Side-chain swaps in a nanobody against a Thermotogales rRNA pseudouridine synthase

The surface this nanobody covered on the Thermotogales rRNA pseudouridine synthase was made mostly of loops, along with parts of nearby helices and strands. All structures were modelled, and every shift in binding came from calculation rather than experiment.

Target sequence: MRLDKFLSDVTGRSRRESREIIRSGRLRVNGIIVKLPSYSVSTEDDISLDGRKLIWRKFTYIKMFKPAGYVSSKREKNLPTIYDLLDHPLKWKLSIAGRLDRDVEGLVILTNDGDLIHKIISPKHRIMKVYDVWMEDELPAESLKMMKRGFKLKDGYTILPVEILELEEKKVRIGLFEGKYHLIKRIFHSLNVRISKIRRIAIGNLKLDEWMKPGDWLEMDELEELIR

Starting nanobody: QVQLQESGGGLVQPGGSLRLSCAASGSLSDFAFVGWYRQDPGKGRELVALIIANGKTVYAGSVKGRFTISRDNAKNTVYLEMSSLKPEDTAVYYCNAYRPSFWGPGEDFWGQGTQVTVSS

Structure prediction before any mutation:
Amino acid sequence: MRLDKFLSDVTGRSRRESREIIRSGRLRVNGIIVKLPSYSVSTEDDISLDGRKLIWRKFTYIKMFKPAGYVSSKREKNLPTIYDLLDHPLKWKLSIAGRLDRDVEGLVILTNDGDLIHKIISPKHRIMKVYDVWMEDELPAESLKMMKRGFKLKDGYTILPVEILELEEKKVRIGLFEGKYHLIKRIFHSLNVRISKIRRIAIGNLKLDEWMKPGDWLEMDELEELIR
Amino acid sequence: QVQLQESGGGLVQPGGSLRLSCAASGSLSDFAFVGWYRQDPGKGRELVALIIANGKTVYAGSVKGRFTISRDNAKNTVYLEMSSLKPEDTAVYYCNAYRPSFWGPGEDFWGQGTQVTVSS
Repeated sequence: MRLDKFLSDVTGRSRRESREIIRSGRLRVNGIIVKLPSYSVSTEDDISLDGRKLIWRKFTYIKMFKPAGYVSSKREKNLPTIYDLLDHPLKWKLSIAGRLDRDVEGLVILTNDGDLIHKIISPKHRIMKVYDVWMEDELPAESLKMMKRGFKLKDGYTILPVEILELEEKKVRIGLFEGKYHLIKRIFHSLNVRISKIRRIAIGNLKLDEWMKPGDWLEMDELEELIR
Repeated sequence: QVQLQESGGGLVQPGGSLRLSCAASGSLSDFAFVGWYRQDPGKGRELVALIIANGKTVYAGSVKGRFTISRDNAKNTVYLEMSSLKPEDTAVYYCNAYRPSFWGPGEDFWGQGTQVTVSS
């Protein structure tokens, strides 16, 4: 791999900008200053910029607890976005895997791994998304039965059976295999059940960590086996 | 109906400081976030600073390090401390709060705005 490509991949800078940084003598490879942008490196080499170690990864995986009121978008003029929460050198090269509606909080993934994004988004891969739904009142027994069987929503869409994973007095944990527009809101609206909060807590086996609060994020080393 | 009332705007020289206040008619705990936007004539509103319900703050890059947002939940008031003011900070500043809704669309609430003018 060329050193200018390595630096561009790690820092999110352009190839031209990376070459300028290299030529200025700010890169060390295995303790030696290297000013040649075409210098051949591998992921096993010890590479630093201004004394800070650089670790190359083919893919970046960010796990984030999206707060309510934030949009799943790169930029918006009048709205806060999940990218406003991310302080990462590659943030503008990452895409959202499994968008959440503005009012829904919880687990989102940002990555440049297009195959993972497709796997999460496509219902063909049947990756379960787990949500906690807070209700204003207890869920009626008939509503629970309807969810377990699947039913036709007021808007004409027929949902598949919903996985009921846990039930508390005013909170239900559900699993869904599809990400249709506002689906959870539409389900509870059709059941005439008022809800006060929706939180996605898992995508497949990937869960929010117990310490995470709205707005928190972390970079993960490997993700694919956790989703399955 | 939630009402937001800004105060503290005015004329200030470059390098000066101002403190904006936003009084809410209801509890700040009902909102997913509260904060400040600003608007030049003929342009859209742009984010300045927000506080999320859990207290986490978010700043636009152009004001980071110069502006500080805070809140007093007992007074239902949000503050914007502005320092090292520049002519480009000249705008109408709007207080904003957002209430999520799961029975209909979410609701954005806006104050009437307060003018901040930074002139040499």

Numbering runs sequentially along each chain, with no antibody scheme. Each round was built on, and compared with, the best design so far, called the template.

The first round was Y98W in CDR3. The binder's Tyr98 lay against the target's Gly69, Arg102 and Asp103 and hydrogen-bonded to Asp103. The swap came out behind in the prediction and was dropped. Tryptophan kept those neighbours and reached Ala68, but the hydrogen bond vanished, as did the salt bridge from the binder's Asp108 to Arg102. Extra ring surface apparently could not replace the hydroxyl.

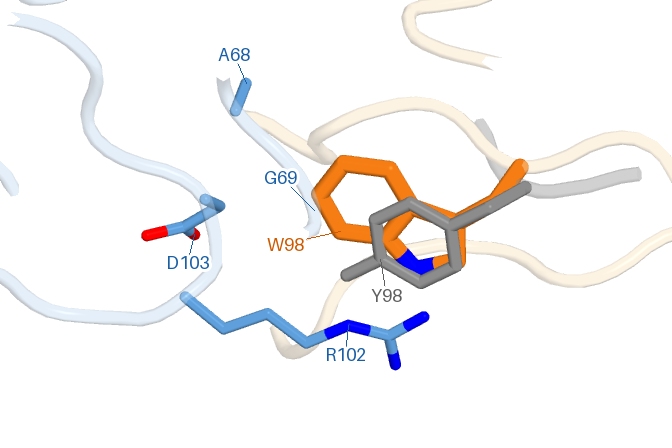
Y98W beside target Ala68, Gly69, Arg102 and Asp103, with the old side chain gray, the new one orange and target residues blue. In every panel, a dashed line is a polar contact in that particular model; the discussion ignores those that don't recur across predictions.

Next came W103Q, also in CDR3, where tryptophan rested on the target's His189, Asn192, Val193 and Arg194. Computed binding went up, and this became the template. Glutamine stayed against Arg194 and hydrogen-bonded to the backbone of Ile195. This fairly polar patch probably suited an amide better than a bulky ring.

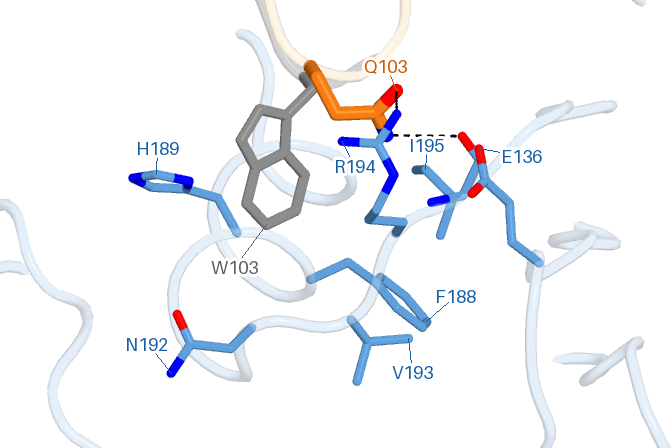
W103Q with target residues including His189, Arg194 and Ile195.

Round three tried K56R in CDR2. The lysine touched the target's Gly215 and formed a salt bridge with Asp216. The ranking was essentially unchanged, so lysine stayed. Arginine made the same bridge and leaned on Asp216, suggesting that either positive side chain would serve.

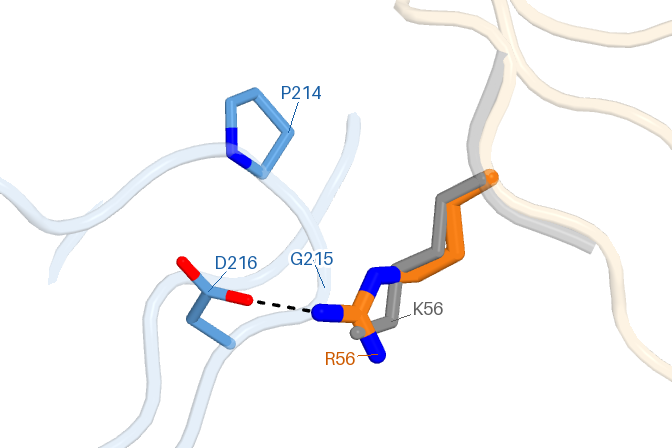
K56R near target Pro214, Gly215 and Asp216.

Round four combined N54D in CDR2 with F102H and D108H in CDR3. Asn54 had hydrogen-bonded to the backbone of the target's Pro214, and Asp108 had paired with Arg102. The binder's Phe102 sat among the target's Asp103, Lys185 and the stretch from Ile195 to Ile198. The variant ranked far worse and was discarded. It could not be placed reliably on the target, so there were no new contacts to interpret and no single swap to blame.

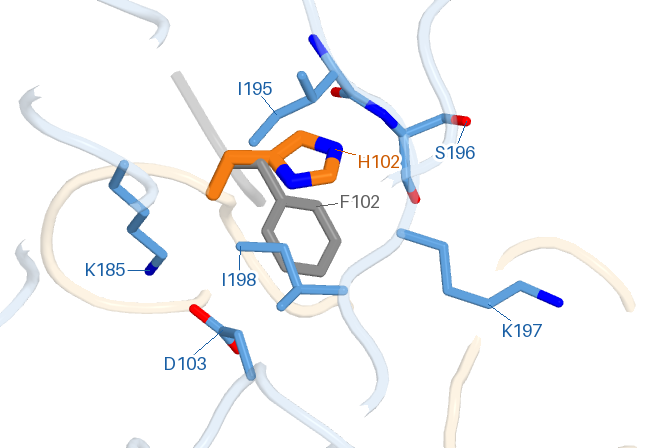
F102H laid onto the earlier design's pose, among target Asp103, Lys185 and Ile195 to Ile198.

S29F and F33L in CDR1 were then tried with K56R. Ser29 had no lasting target contact, Phe33 lay against the target's Gly69 and Pro80, and Lys56 bridged to Asp216. The predicted effect was positive, and all three entered the template. Phe29 also stayed clear of the target, Arg56 kept the bridge, and Leu33 added Tyr70 to the old contacts. Leucine may have fitted these loops better, but its contribution was not isolated.

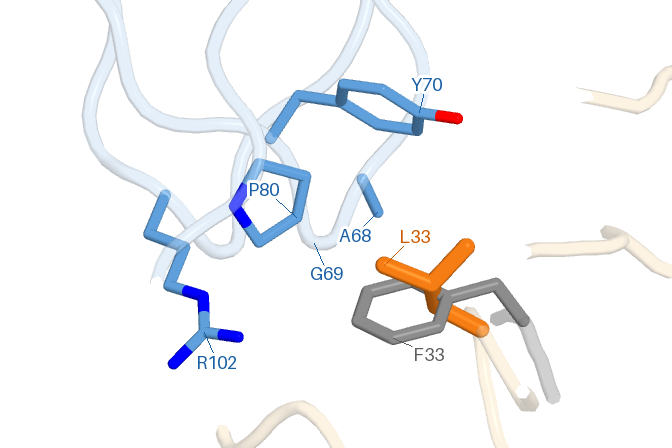
F33L with target residues including Gly69, Tyr70 and Pro80.

Round six brought together R56G, S101G and F102P. Arg56 held the Asp216 bridge, the backbone of Ser101 in CDR3 hydrogen-bonded to the target's Lys185, and Phe102 covered Asp103 and Ile195 to Ile198. Computed binding fell steeply, and the template stood. Gly56 lost its hold on the target, Gly101 only grazed Asp103 and Lys185, and Pro102 no longer reached Asp103 or Lys197. Lost contacts and altered loop flexibility could both have contributed.

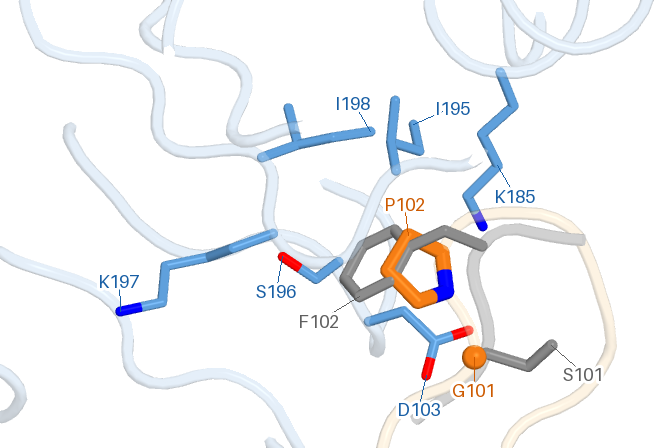
F102P and S101G beside target Asp103, Lys185 and Ile195 to Ile198.

Round seven was I52D in CDR2, replacing an isoleucine that touched the target's Pro67 and Pro214. It outperformed the template in silico and took its place. Aspartate settled against Tyr70 and hydrogen-bonded to it, a natural pairing of carboxylate and tyrosine hydroxyl. The backbones of framework residues Arg45 and Leu47 also gained hydrogen bonds to the target's Asn78. These gains presumably outweighed the loss of the bridge from Asp108 to Arg102.

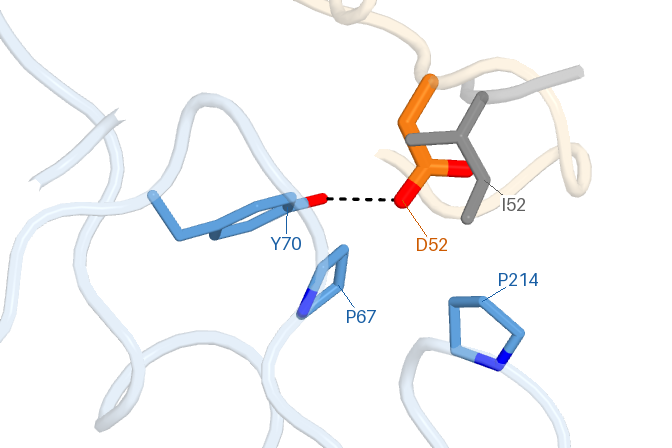
I52D near target Pro67, Tyr70 and Pro214.

L33I, Y98I and F102V made up round eight. Leu33 contacted the target's Gly69, Tyr70 and Pro80, Tyr98 bonded to Asp103, and Phe102 occupied its site by Lys185. The set came out far behind in the prediction and was rejected. Ile33 kept leucine's contacts and Val102 lost only Asp103, but Ile98 merely brushed Arg102 and made no hydrogen bond. Position 98 was the likeliest cause, although the swaps were not separated.

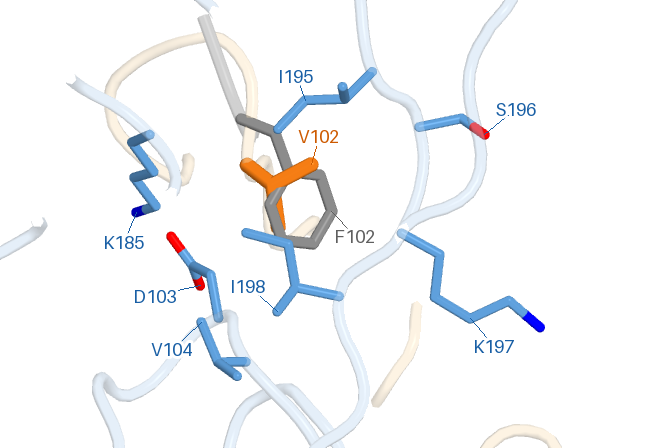
F102V among target residues including Asp103, Lys185 and Ile198.

Round nine made the swap F102M, removing the ring that lay between the target's Asp103, Lys185 and Ile195 to Ile198. Computed binding held level, and phenylalanine was retained. Methionine reached all the same residues, so a flexible nonpolar chain seemed able to stand in for the ring.

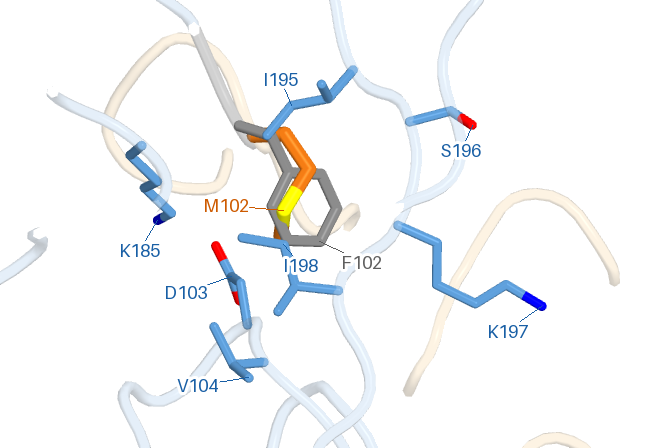
F102M with target Asp103, Val104, Lys185 and Ile195 to Ile198.

Round ten joined L33I, N54Y and R56K. Leu33 sat by the target's Gly69, Tyr70 and Pro80, while Asn54 by now only skimmed Pro214. Arg56 touched Leu85 and Gly215, bonded to the Pro214 backbone and bridged to Asp216. The predicted effect was neutral, and none was adopted. Ile33 preserved its neighbours, Tyr54 rested on Pro214, and Lys56 kept only Leu85. Either the salt bridge mattered little or the new tyrosine contact offset its loss.

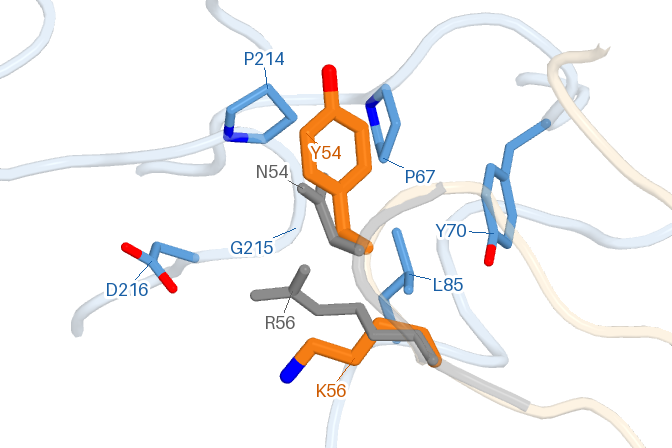
R56K and N54Y near target residues including Leu85, Pro214 and Asp216.

Y98R followed, replacing the tyrosine that touched the target's Gly69 and Arg102 and bonded to Asp103. It underperformed in silico, so tyrosine remained. Arginine formed a salt bridge with Asp103, but it lost Gly69 and brought positive charge close to Arg102. Repulsion may have outweighed the bridge, and the binder's Ser101 and Gln103 also lost hydrogen bonds to Lys185 and Arg194.

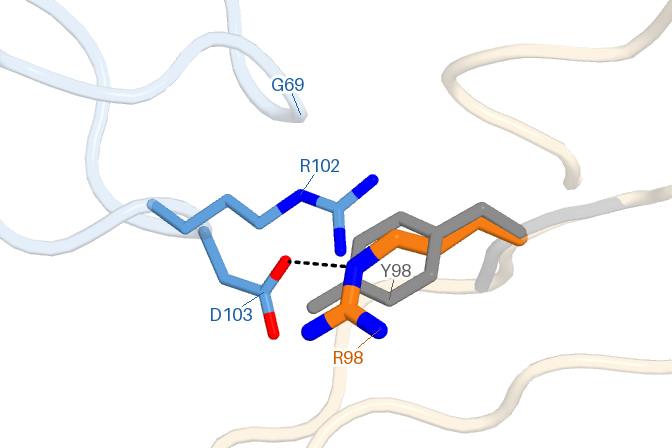
Y98R beside target Gly69, Arg102 and Asp103.

Round twelve combined L33Q, Y98H and F102L. The outgoing leucine touched the target's Gly69, Tyr70 and Pro80, the tyrosine spanned Gly69, Arg102 and Asp103, and the phenylalanine lay by Lys185 and Ile195 to Ile198. This variant ranked worse and was set aside. Gln33 hydrogen-bonded to Arg102 and the Gly69 backbone but left Tyr70 and Pro80. His98 kept the Asp103 bond but lost Gly69, and Leu102 lost Lys185. Framework backbone bonds to Asn78 also disappeared, so the new polar contacts perhaps failed to repay a looser fit.

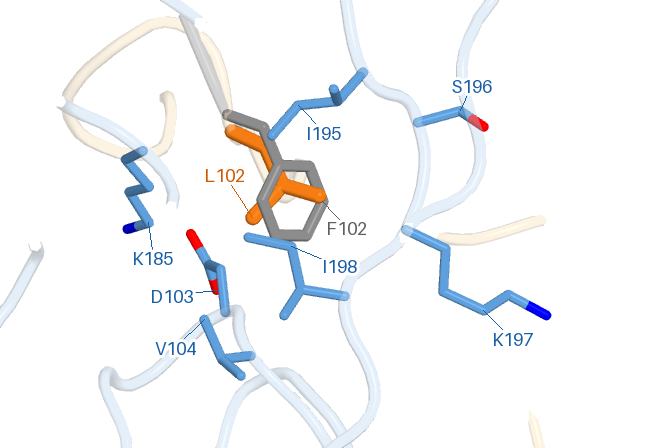
F102L among target residues including Asp103, Lys185 and Ile198.

Round thirteen tested F102L alone, again replacing the ring beside the target's Asp103, Lys185 and Ile195 to Ile198. It tied with the template in the prediction and was not kept. Leucine held everything but Lys185, which pointed to positions 33 and 98, or the combination, for the previous drop.

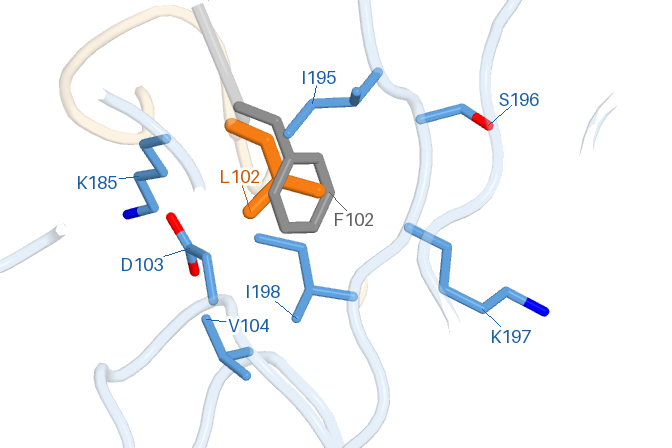
F102L as a single swap, with target Asp103, Lys185 and Ile195 to Ile198.

Round fourteen put F102H into that same site, where phenylalanine's neighbours included the target's Lys185 and Ser196. Computed binding hardly moved, and the template stayed. Histidine lost those residues but kept Asp103, Ile195, Lys197 and Ile198, while the backbone of the binder's Gly104 bonded to Lys185. This tolerance suggested that round four's drop involved N54D or D108H, though that template had differed.

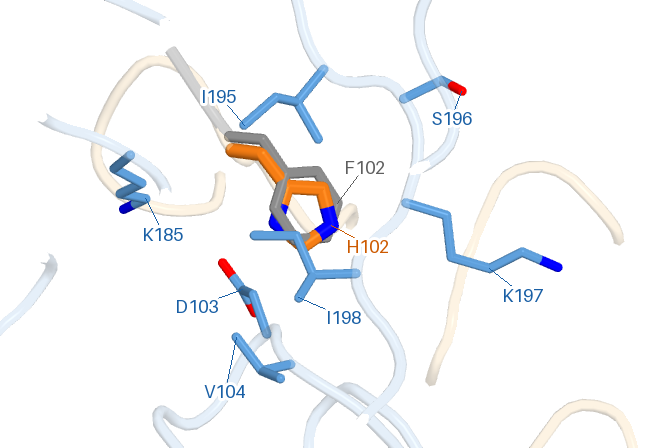
F102H beside target Asp103, Val104, Lys185 and Ile195 to Ile198.

The best design overall came from round seven and carried S29F, F33L, I52D, K56R and W103Q. It ranked far better than the start, with a confidently modelled interface.

Final nanobody: QVQLQESGGGLVQPGGSLRLSCAASGSLFDFALVGWYRQDPGKGRELVALIDANGRTVYAGSVKGRFTISRDNAKNTVYLEMSSLKPEDTAVYYCNAYRPSFQGPGEDFWGQGTQVTVSS

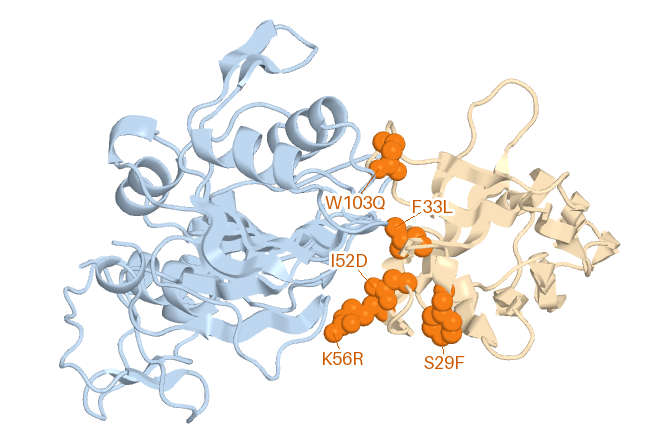
The final complex, with the target pale blue, the binder pale orange and side chains that differ from the start as orange spheres.

For this target, the predictions favored tyrosine at binder position 98, touching the target's Gly69 and Arg102 while bonding to Asp103. They favored aspartate at 52 facing Tyr70, and glutamine at 103 beside Arg194 and the Ile195 backbone. Leucine or isoleucine at 33 covered Gly69, Tyr70 and Pro80, and arginine or lysine suited 56, though neither position was shown to be essential. Position 102 accepted phenylalanine, methionine, leucine or histidine against Ile195 to Ile198, and the framework's Tyr37, Arg45 and Leu47 held Asn78. The predictions argued mainly against replacing Tyr98, whether with a bulkier ring or a positive charge next to Arg102. On evidence from combined swaps only, they also disfavored glycine at 56 and 101 with proline at 102, and N54D with D108H.